Side-chain swaps in a minibinder against the toxin RelE

The starting design was an 82-residue helical minibinder that laid its third and fourth helices across a mostly helical face of the addiction module toxin RelE from Atopobiaceae. All structures and binding effects described here were predicted, and none was measured.

Target sequence: MAYDVTYTEPAELDKERIVAYLVLEKQSRQAAERFLADVDHVVENLANMPKTYSAVTDGRAAEAGYRKAGFSSYVALYRVLDKTVEIDRIFHAKQDYARLL

Starting binder sequence: MSRLRREFFERALRRARGIAPPETARVYVELAFEEAERADTLDEFLRALRRRARERGIPQKLRFFMLAPVLRELDELARRER

Modelled complex:
């Protein structure tokens, strides 16, 4: 049985803001479509193999059981719960992760 | 609604109909165009559109895929109206 993959409200907004940035600032609907396809691929992997990406090793995020899935220049921060994967944040790979906690 | 605004509404609707069933696409585009007139910031726009689309039962995945093409049409309309 595959896991259910869900987004928190902050993660939904993160995803929407990235799409908006790519459309409005980069003027590239194609880049936005590629971003969404990449996210779908990560979601598929998470549904089938939720622990395939690395666990976070430092700080409160590690203590809370967070894992991170890198794709292109982005990272999805998620946790594996009972039969569910919860995506909590999606952000650019070079952002300071300390603000998460 | 002005002729220009109506033109861009129909363009956005054609894009959304490539992604979602006709009634769903129409509801989403109507909400997006309404919230574009009301919102002062991008965040206000995104939060209001997401909330109202969710209340109307539009599935999350369809909302994500419709956002890019609809937002492109809204942005172009705004540029033309300036």

At the center of the interface, binder L46, F64, L67 and L71 covered the target helix running from E12 to L24, while binder F65 reached target L36 and D40. Around them, binder R50, R54, K61 and R63 paired with target acids, and binder D43 paired with target R17. Each variant was made from, and compared with, the best design so far, called the incumbent. All swaps were in the binder.

The first variant combined F64R and L67Y in helix 4, where F64 had rested on target Y7, E12, K15 and E16, and L67 on E16 and V19. The swaps rendered the binder far less sticky in the prediction. No reliable pose emerged, although a new charge and a larger ring plausibly disrupted a closely fitted patch.

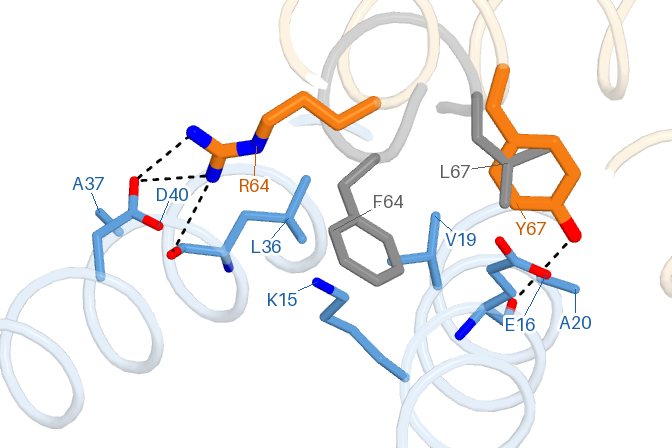
F64R and L67Y, with old side chains in gray and new ones in orange, near target K15, E16, V19 and L36 in blue. These views use one predicted model apiece and draw its polar contacts as dashes; the text goes by what most predictions agree on, which may be fewer bonds.

E30R changed a helix 2 residue with no lasting target contact, and D75E lengthened a helix 4 residue lying against target L24. Predicted binding after these swaps was weaker. R30 stayed out of contact and E75 still met L24, but binder L42, L71 and R63 lost their respective contacts with target L24, V23 and E12. Binder F64 gained target L36, suggesting a shift in seating.

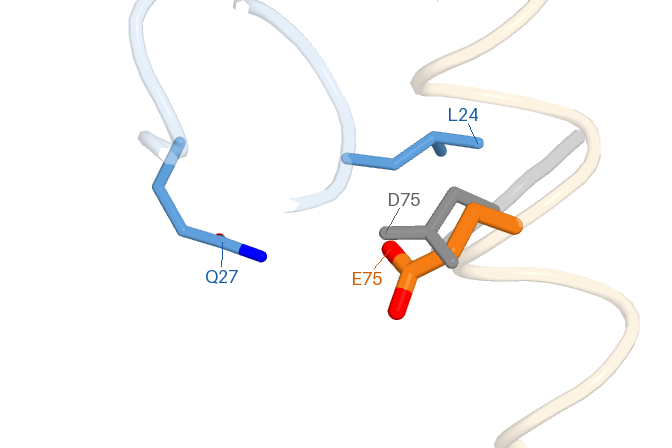
D75E beside target L24 and Q27.

L46V and L71I replaced a helix 3 leucine touching target L13, E16 and R17 and a helix 4 leucine touching A20, V23 and L24. The pair greatly weakened computed binding, and the binder could not be placed with confidence. Both new residues branch next to the backbone, which may have suited these helical sites less well than leucine.

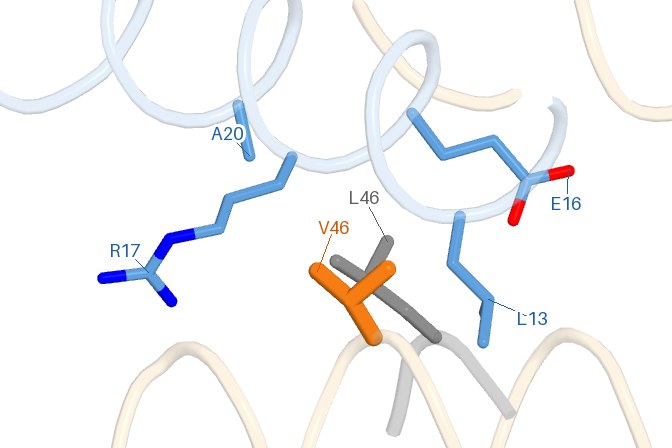
L46V with target L13, E16, R17 and A20.

R50L removed a helix 3 salt bridge to target E12 from a residue that also lay along E16, while K61R altered the helix 4 partner of target D40. Relative to the incumbent, the swaps did not appreciably alter the modelled association, and they were not kept. L50 touched target E12, L13 and E16, and R61 preserved the bridge to D40. Nonpolar contact may have offset the lost charge pair.

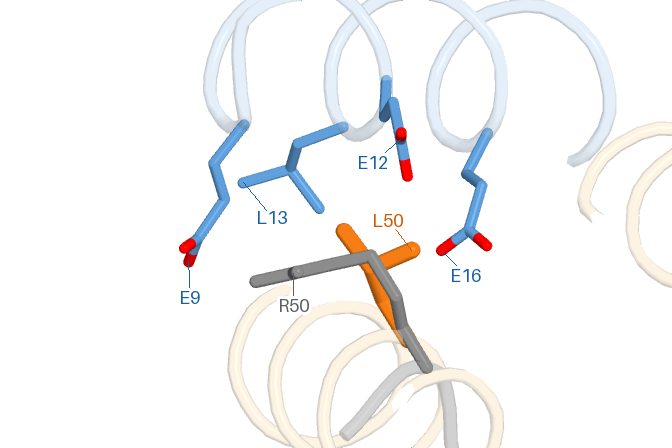
R50L among target E9, E12, L13 and E16.

L46A shortened the leucine over target L13, E16 and R17, and L71I again reshaped the one over A20, V23 and L24. This variant showed much poorer predicted binding. There was no dependable structure to inspect, but alanine would be expected to leave a gap where leucine had filled the interface.

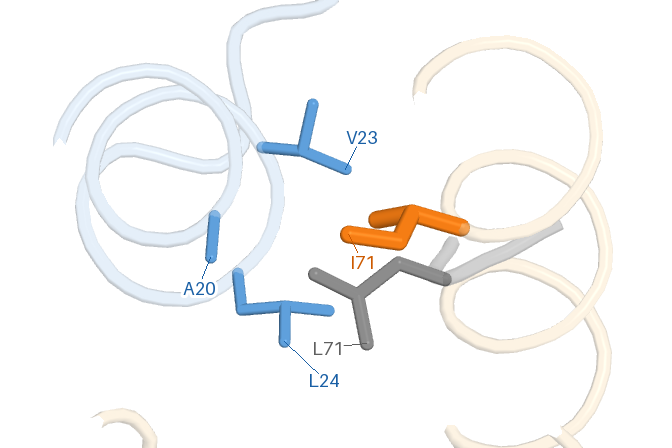
L71I facing target A20, V23 and L24.

L46G removed the same helix 3 side chain entirely, and R72M replaced a helix 4 arginine lying against target R29. In the model, the variant looked like a far worse binder than the incumbent. G46 only grazed target E16, and binder R47 lost target L13, although M72 touched V23 and R29. The cavity and the flexibility of glycine probably outweighed anything methionine offered.

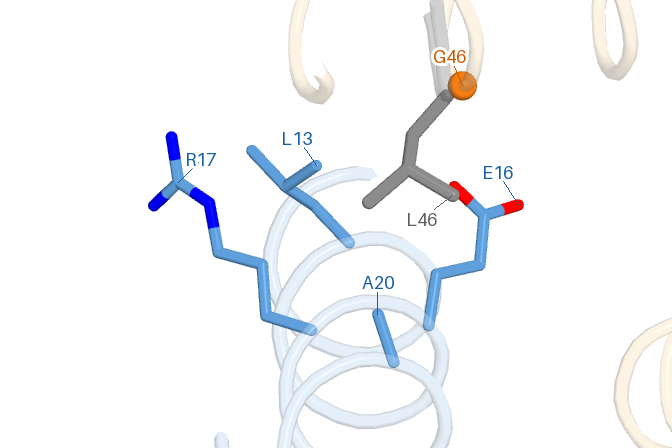
L46G with target L13, E16, R17 and A20.

R50K and Q60M altered two partners of target E12: R50 had formed a salt bridge to it, and Q60, in helix 4, had hydrogen-bonded to it while touching Y7. The swaps left the binder about as sticky as before in the prediction and were set aside. K50 bridged to target E9 instead, and M60 lay against Y7 and E12, suggesting that this acidic patch tolerated some rearrangement.

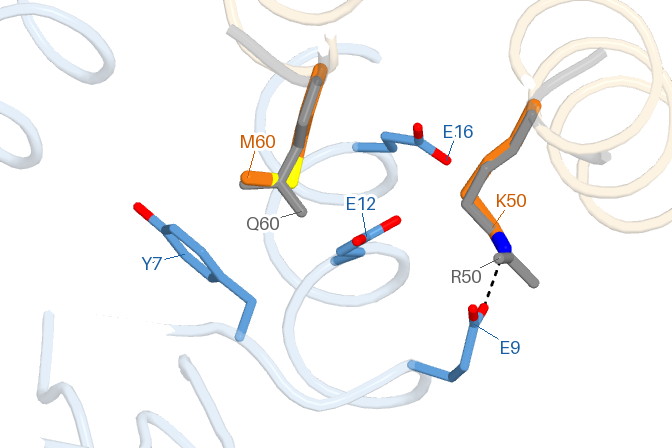
R50K and Q60M near target Y7, E9, E12 and E16.

D43W replaced the helix 3 aspartate paired with target R17, and D75I replaced the one beside target L24. Computed binding afterward was far weaker, with no trustworthy pose. Losing a salt bridge and putting hydrophobic bulk at the polar rim could both have contributed.

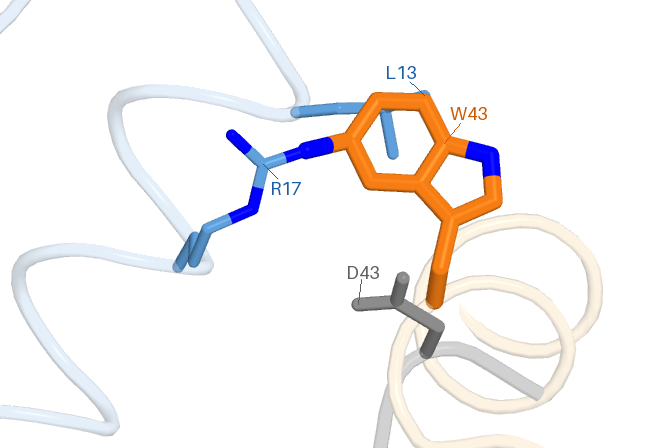
D43W beside target L13 and R17.

Q60R and R63F changed the helix 4 residues that held target E12 through a hydrogen bond and a salt bridge, respectively. Together they sharply weakened predicted binding. The docking became uncertain, so it can only be inferred that an arginine at position 60 could not stand in for the original polar pair.

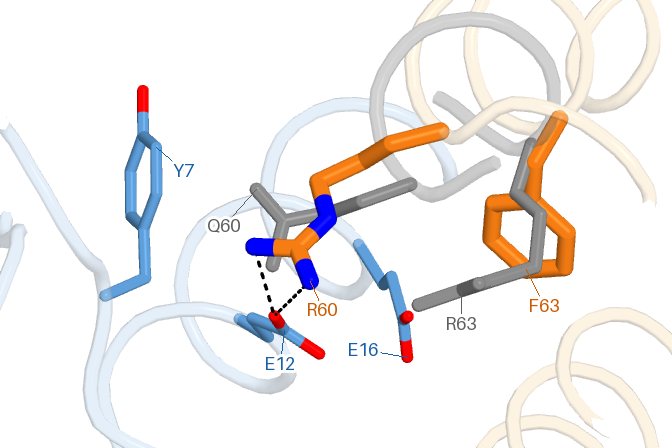
Q60R and R63F near target Y7, E12 and E16.

L46Y and L67F put aromatic rings in place of two leucines flanking target E16, the first also touching L13 and R17 and the second V19. Relative to the incumbent, they greatly weakened the modelled association. No bound arrangement was well defined, perhaps because the rings were too bulky to let the helices sit close together.

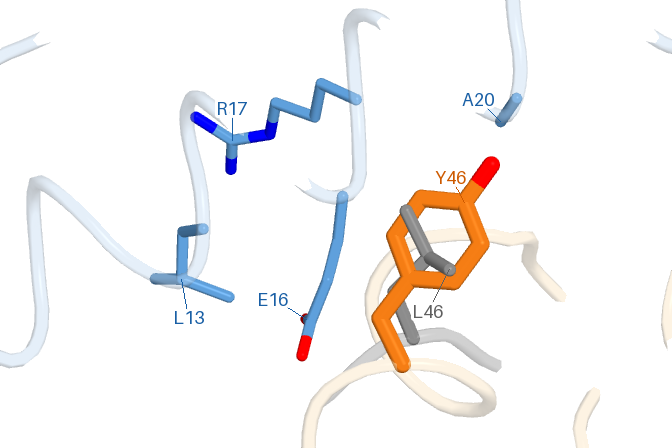
L46Y with target L13, E16, R17 and A20.

K61R returned at the salt bridge to target D40, now with R72E, which reversed the charge lying against target R29. The variant showed better predicted binding and became the incumbent. R61 kept its bridge and E72 formed a new one with R29, although binder L42 and L71 lost some contact around target V23 and L24. Turning repulsion into attraction is a plausible explanation, but neither swap was tested alone.

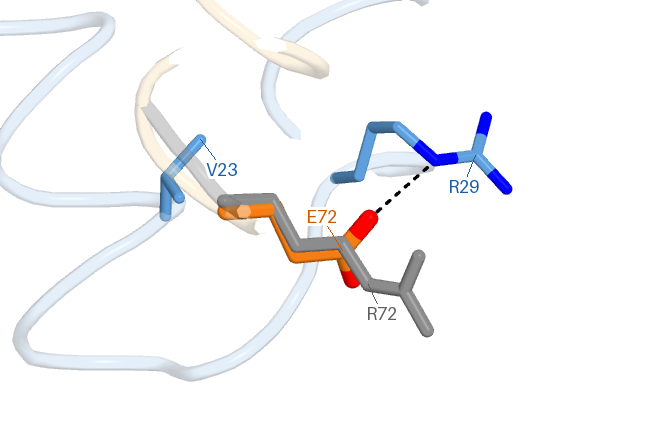
R72E beside target V23 and R29.

In the new incumbent, L71 rested on target A20, while D75 touched L24 and hydrogen-bonded to Q27. The variant carrying L71I and D75G looked like a far worse binder in the calculation. I71 reached target A20 and V23, but G75 scarcely met L24 and had no side chain for Q27. Glycine may also have loosened helix 4, though every variant containing L71I had fared badly.

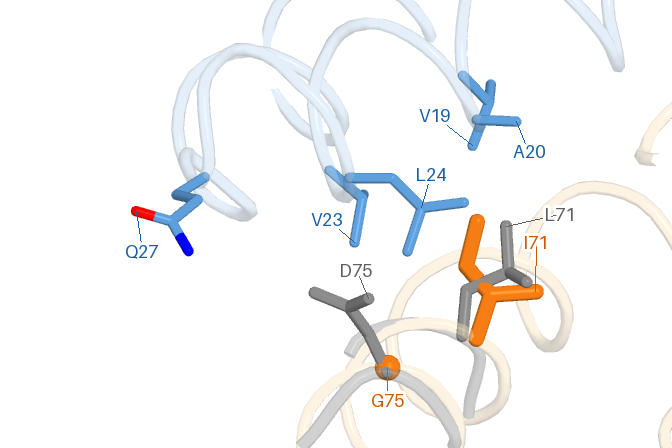
L71I and D75G along target A20, V23, L24 and Q27.

L46W enlarged the leucine over target L13, E16 and R17, and R79H changed a helix 4 residue that only brushed Q27. The swaps were predicted to make the binder much less sticky. W46 met target L13, E16 and A20, and H79 made no lasting contact. Binder L42 lost target A20 and binder R50 no longer lay along E16, as though tryptophan had crowded its neighbors.

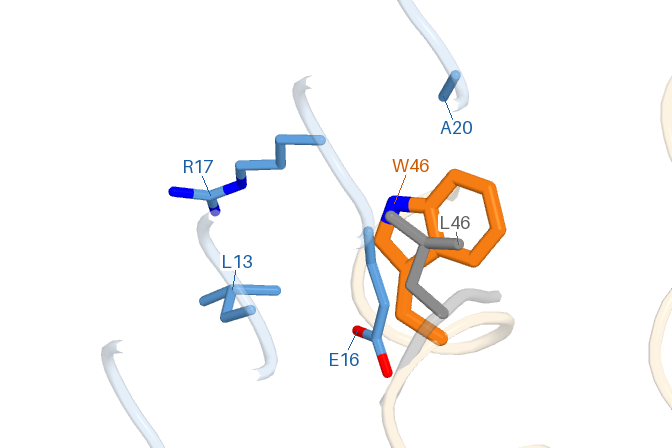
L46W with target L13, E16, R17 and A20.

Q60N shortened the glutamine contacting target Y7 and E12, and L67D introduced an acid where leucine had covered E16 and V19. Modelled binding after the swaps was far weaker. N60 kept the hydrogen bond to E12, but both it and binder F64 lost Y7, and D67 hardly reached V19. A carboxylate was probably ill suited to a site between a valine and a glutamate.

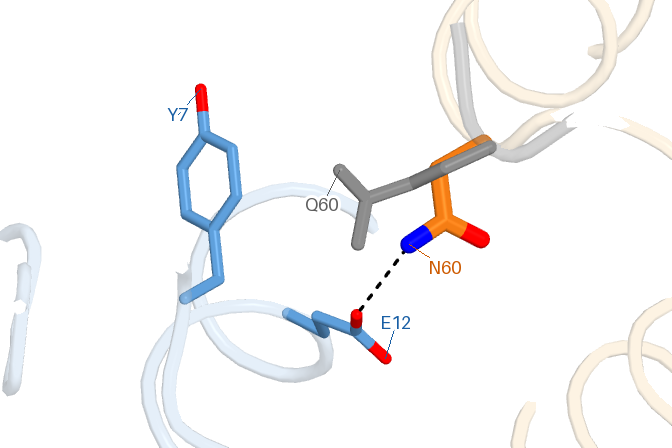
Q60N beside target Y7 and E12.

L42M changed a helix 3 leucine resting on target A20, and L67Y again replaced the leucine over E16 and V19. The pair greatly weakened predicted binding and left the pose unresolved. Every variant that replaced L67 had fared badly, consistent with a snug nonpolar site, although each carried a second swap.

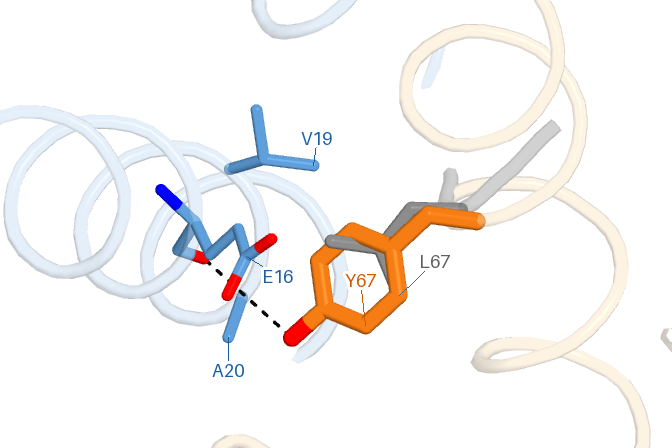
L67Y facing target E16, V19 and A20.

R47K altered a helix 3 arginine close to the like charge of target R17, and F64W enlarged the ring on Y7, E12, K15 and E16. Relative to the incumbent, the computed association was essentially unaltered, and neither swap was retained. K47 touched target L13, while W64 kept only Y7 and K15. Position 64 apparently had room for another aromatic ring, unless the two swaps offset each other.

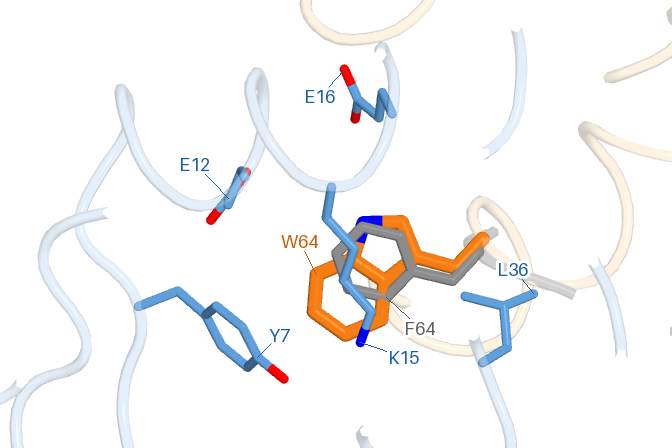
F64W among target Y7, E12, K15, E16 and L36.

R47V removed that same charge near target R17, and L71F enlarged the leucine on A20. The variant showed much poorer predicted binding. V47 met target L13 and F71 spread over A20, V23 and L24, while binder D75 lost its hydrogen bond to target Q27. These contacts did not account for so large a decline.

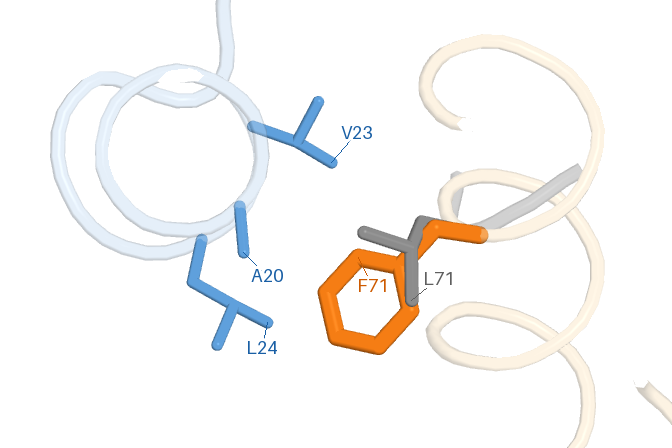
L71F facing target A20, V23 and L24.

R50Q neutralized an arginine that now bridged both target E12 and E16, and A68L enlarged a helix 4 alanine that skimmed V19, V23, R29 and A32. As modelled, the variant looked like a worse binder than the incumbent. Q50 hydrogen-bonded to target E16, and L68 pressed against A32, E33 and L36. The lost salt bridges may have cost more than the added packing returned, or leucine may have been too large.

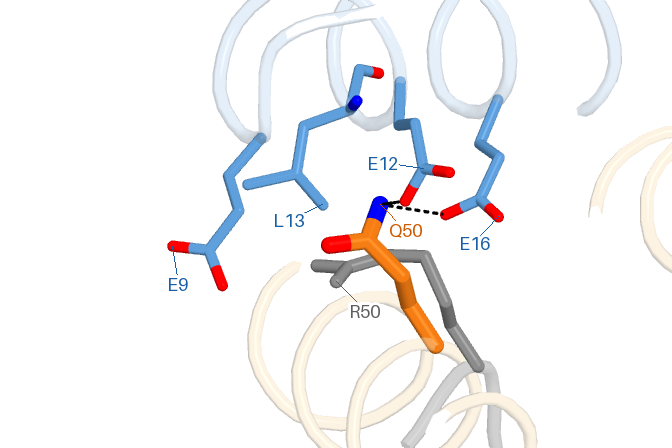
R50Q among target E9, E12, L13 and E16.

F65Y added a hydroxyl to the helix 4 ring lying on target L36 and D40, and A68V modestly enlarged the alanine near V19, V23, R29 and A32. The swaps rendered the binder stickier in the prediction, and both were kept. Y65 retained its packing and added hydrogen bonds to target D40 and the backbone of A37. V68 made only light contacts, now including L36, and binder E72 gained target V23. The new bonds and slightly fuller packing could each have helped.

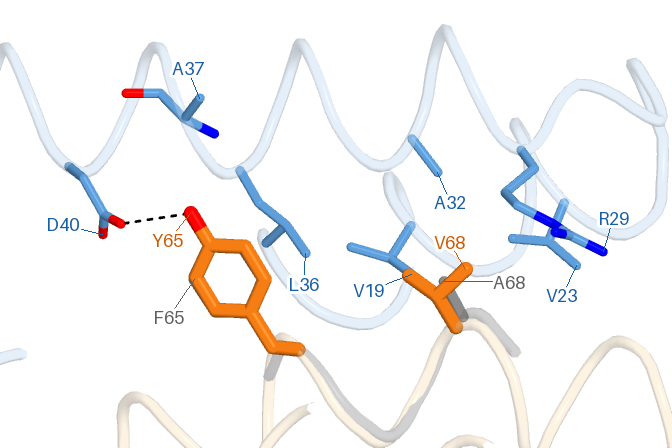
F65Y and A68V near target V19, V23, A32, L36, A37 and D40.

This variant was the best overall. It carried K61R, F65Y, A68V and R72E, all in helix 4, and was predicted to bind far better than the starting design, with a confidently modelled interface.

Final binder sequence: MSRLRREFFERALRRARGIAPPETARVYVELAFEEAERADTLDEFLRALRRRARERGIPQRLRFYMLVPVLEELDELARRER

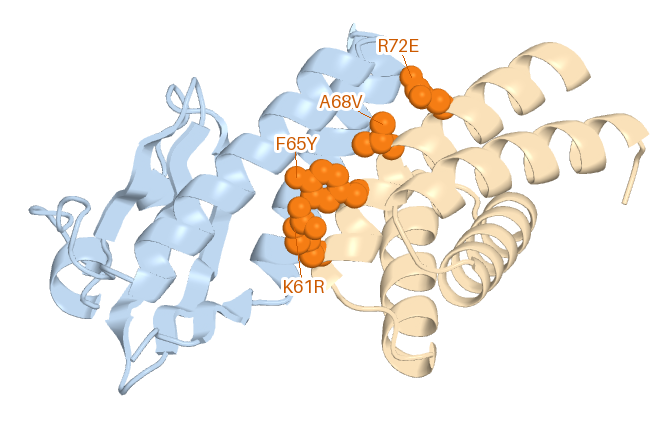
The final complex, with the target in pale blue, the binder in pale orange and the side chains changed by K61R, F65Y, A68V and R72E as orange spheres.

Because swaps came in pairs, preferences at single positions remain inferences. The predictions favored a nonpolar core of leucines at binder positions 46, 67 and 71, covering the target helix from L13 to L24, with an aromatic ring at 64 against target Y7 and K15. Beside this core they favored tyrosine at 65, able both to pack on target L36 and to hydrogen-bond near D40, together with a compact valine at 68.

At the rim, the predictions favored complementary charge: acids at binder 43 and 72 opposite target R17 and R29, and bases at 50, 54, 61 and 63 opposite the target's acidic E9, E12, E16 and D40, with some latitude at 50. Aspartate at binder 75, beside target L24 and Q27, was best left in place. The predictions disfavored variants that shrank, enlarged or rebranched the core leucines, put charge at 64 or 67, or introduced glycine into the contact helices.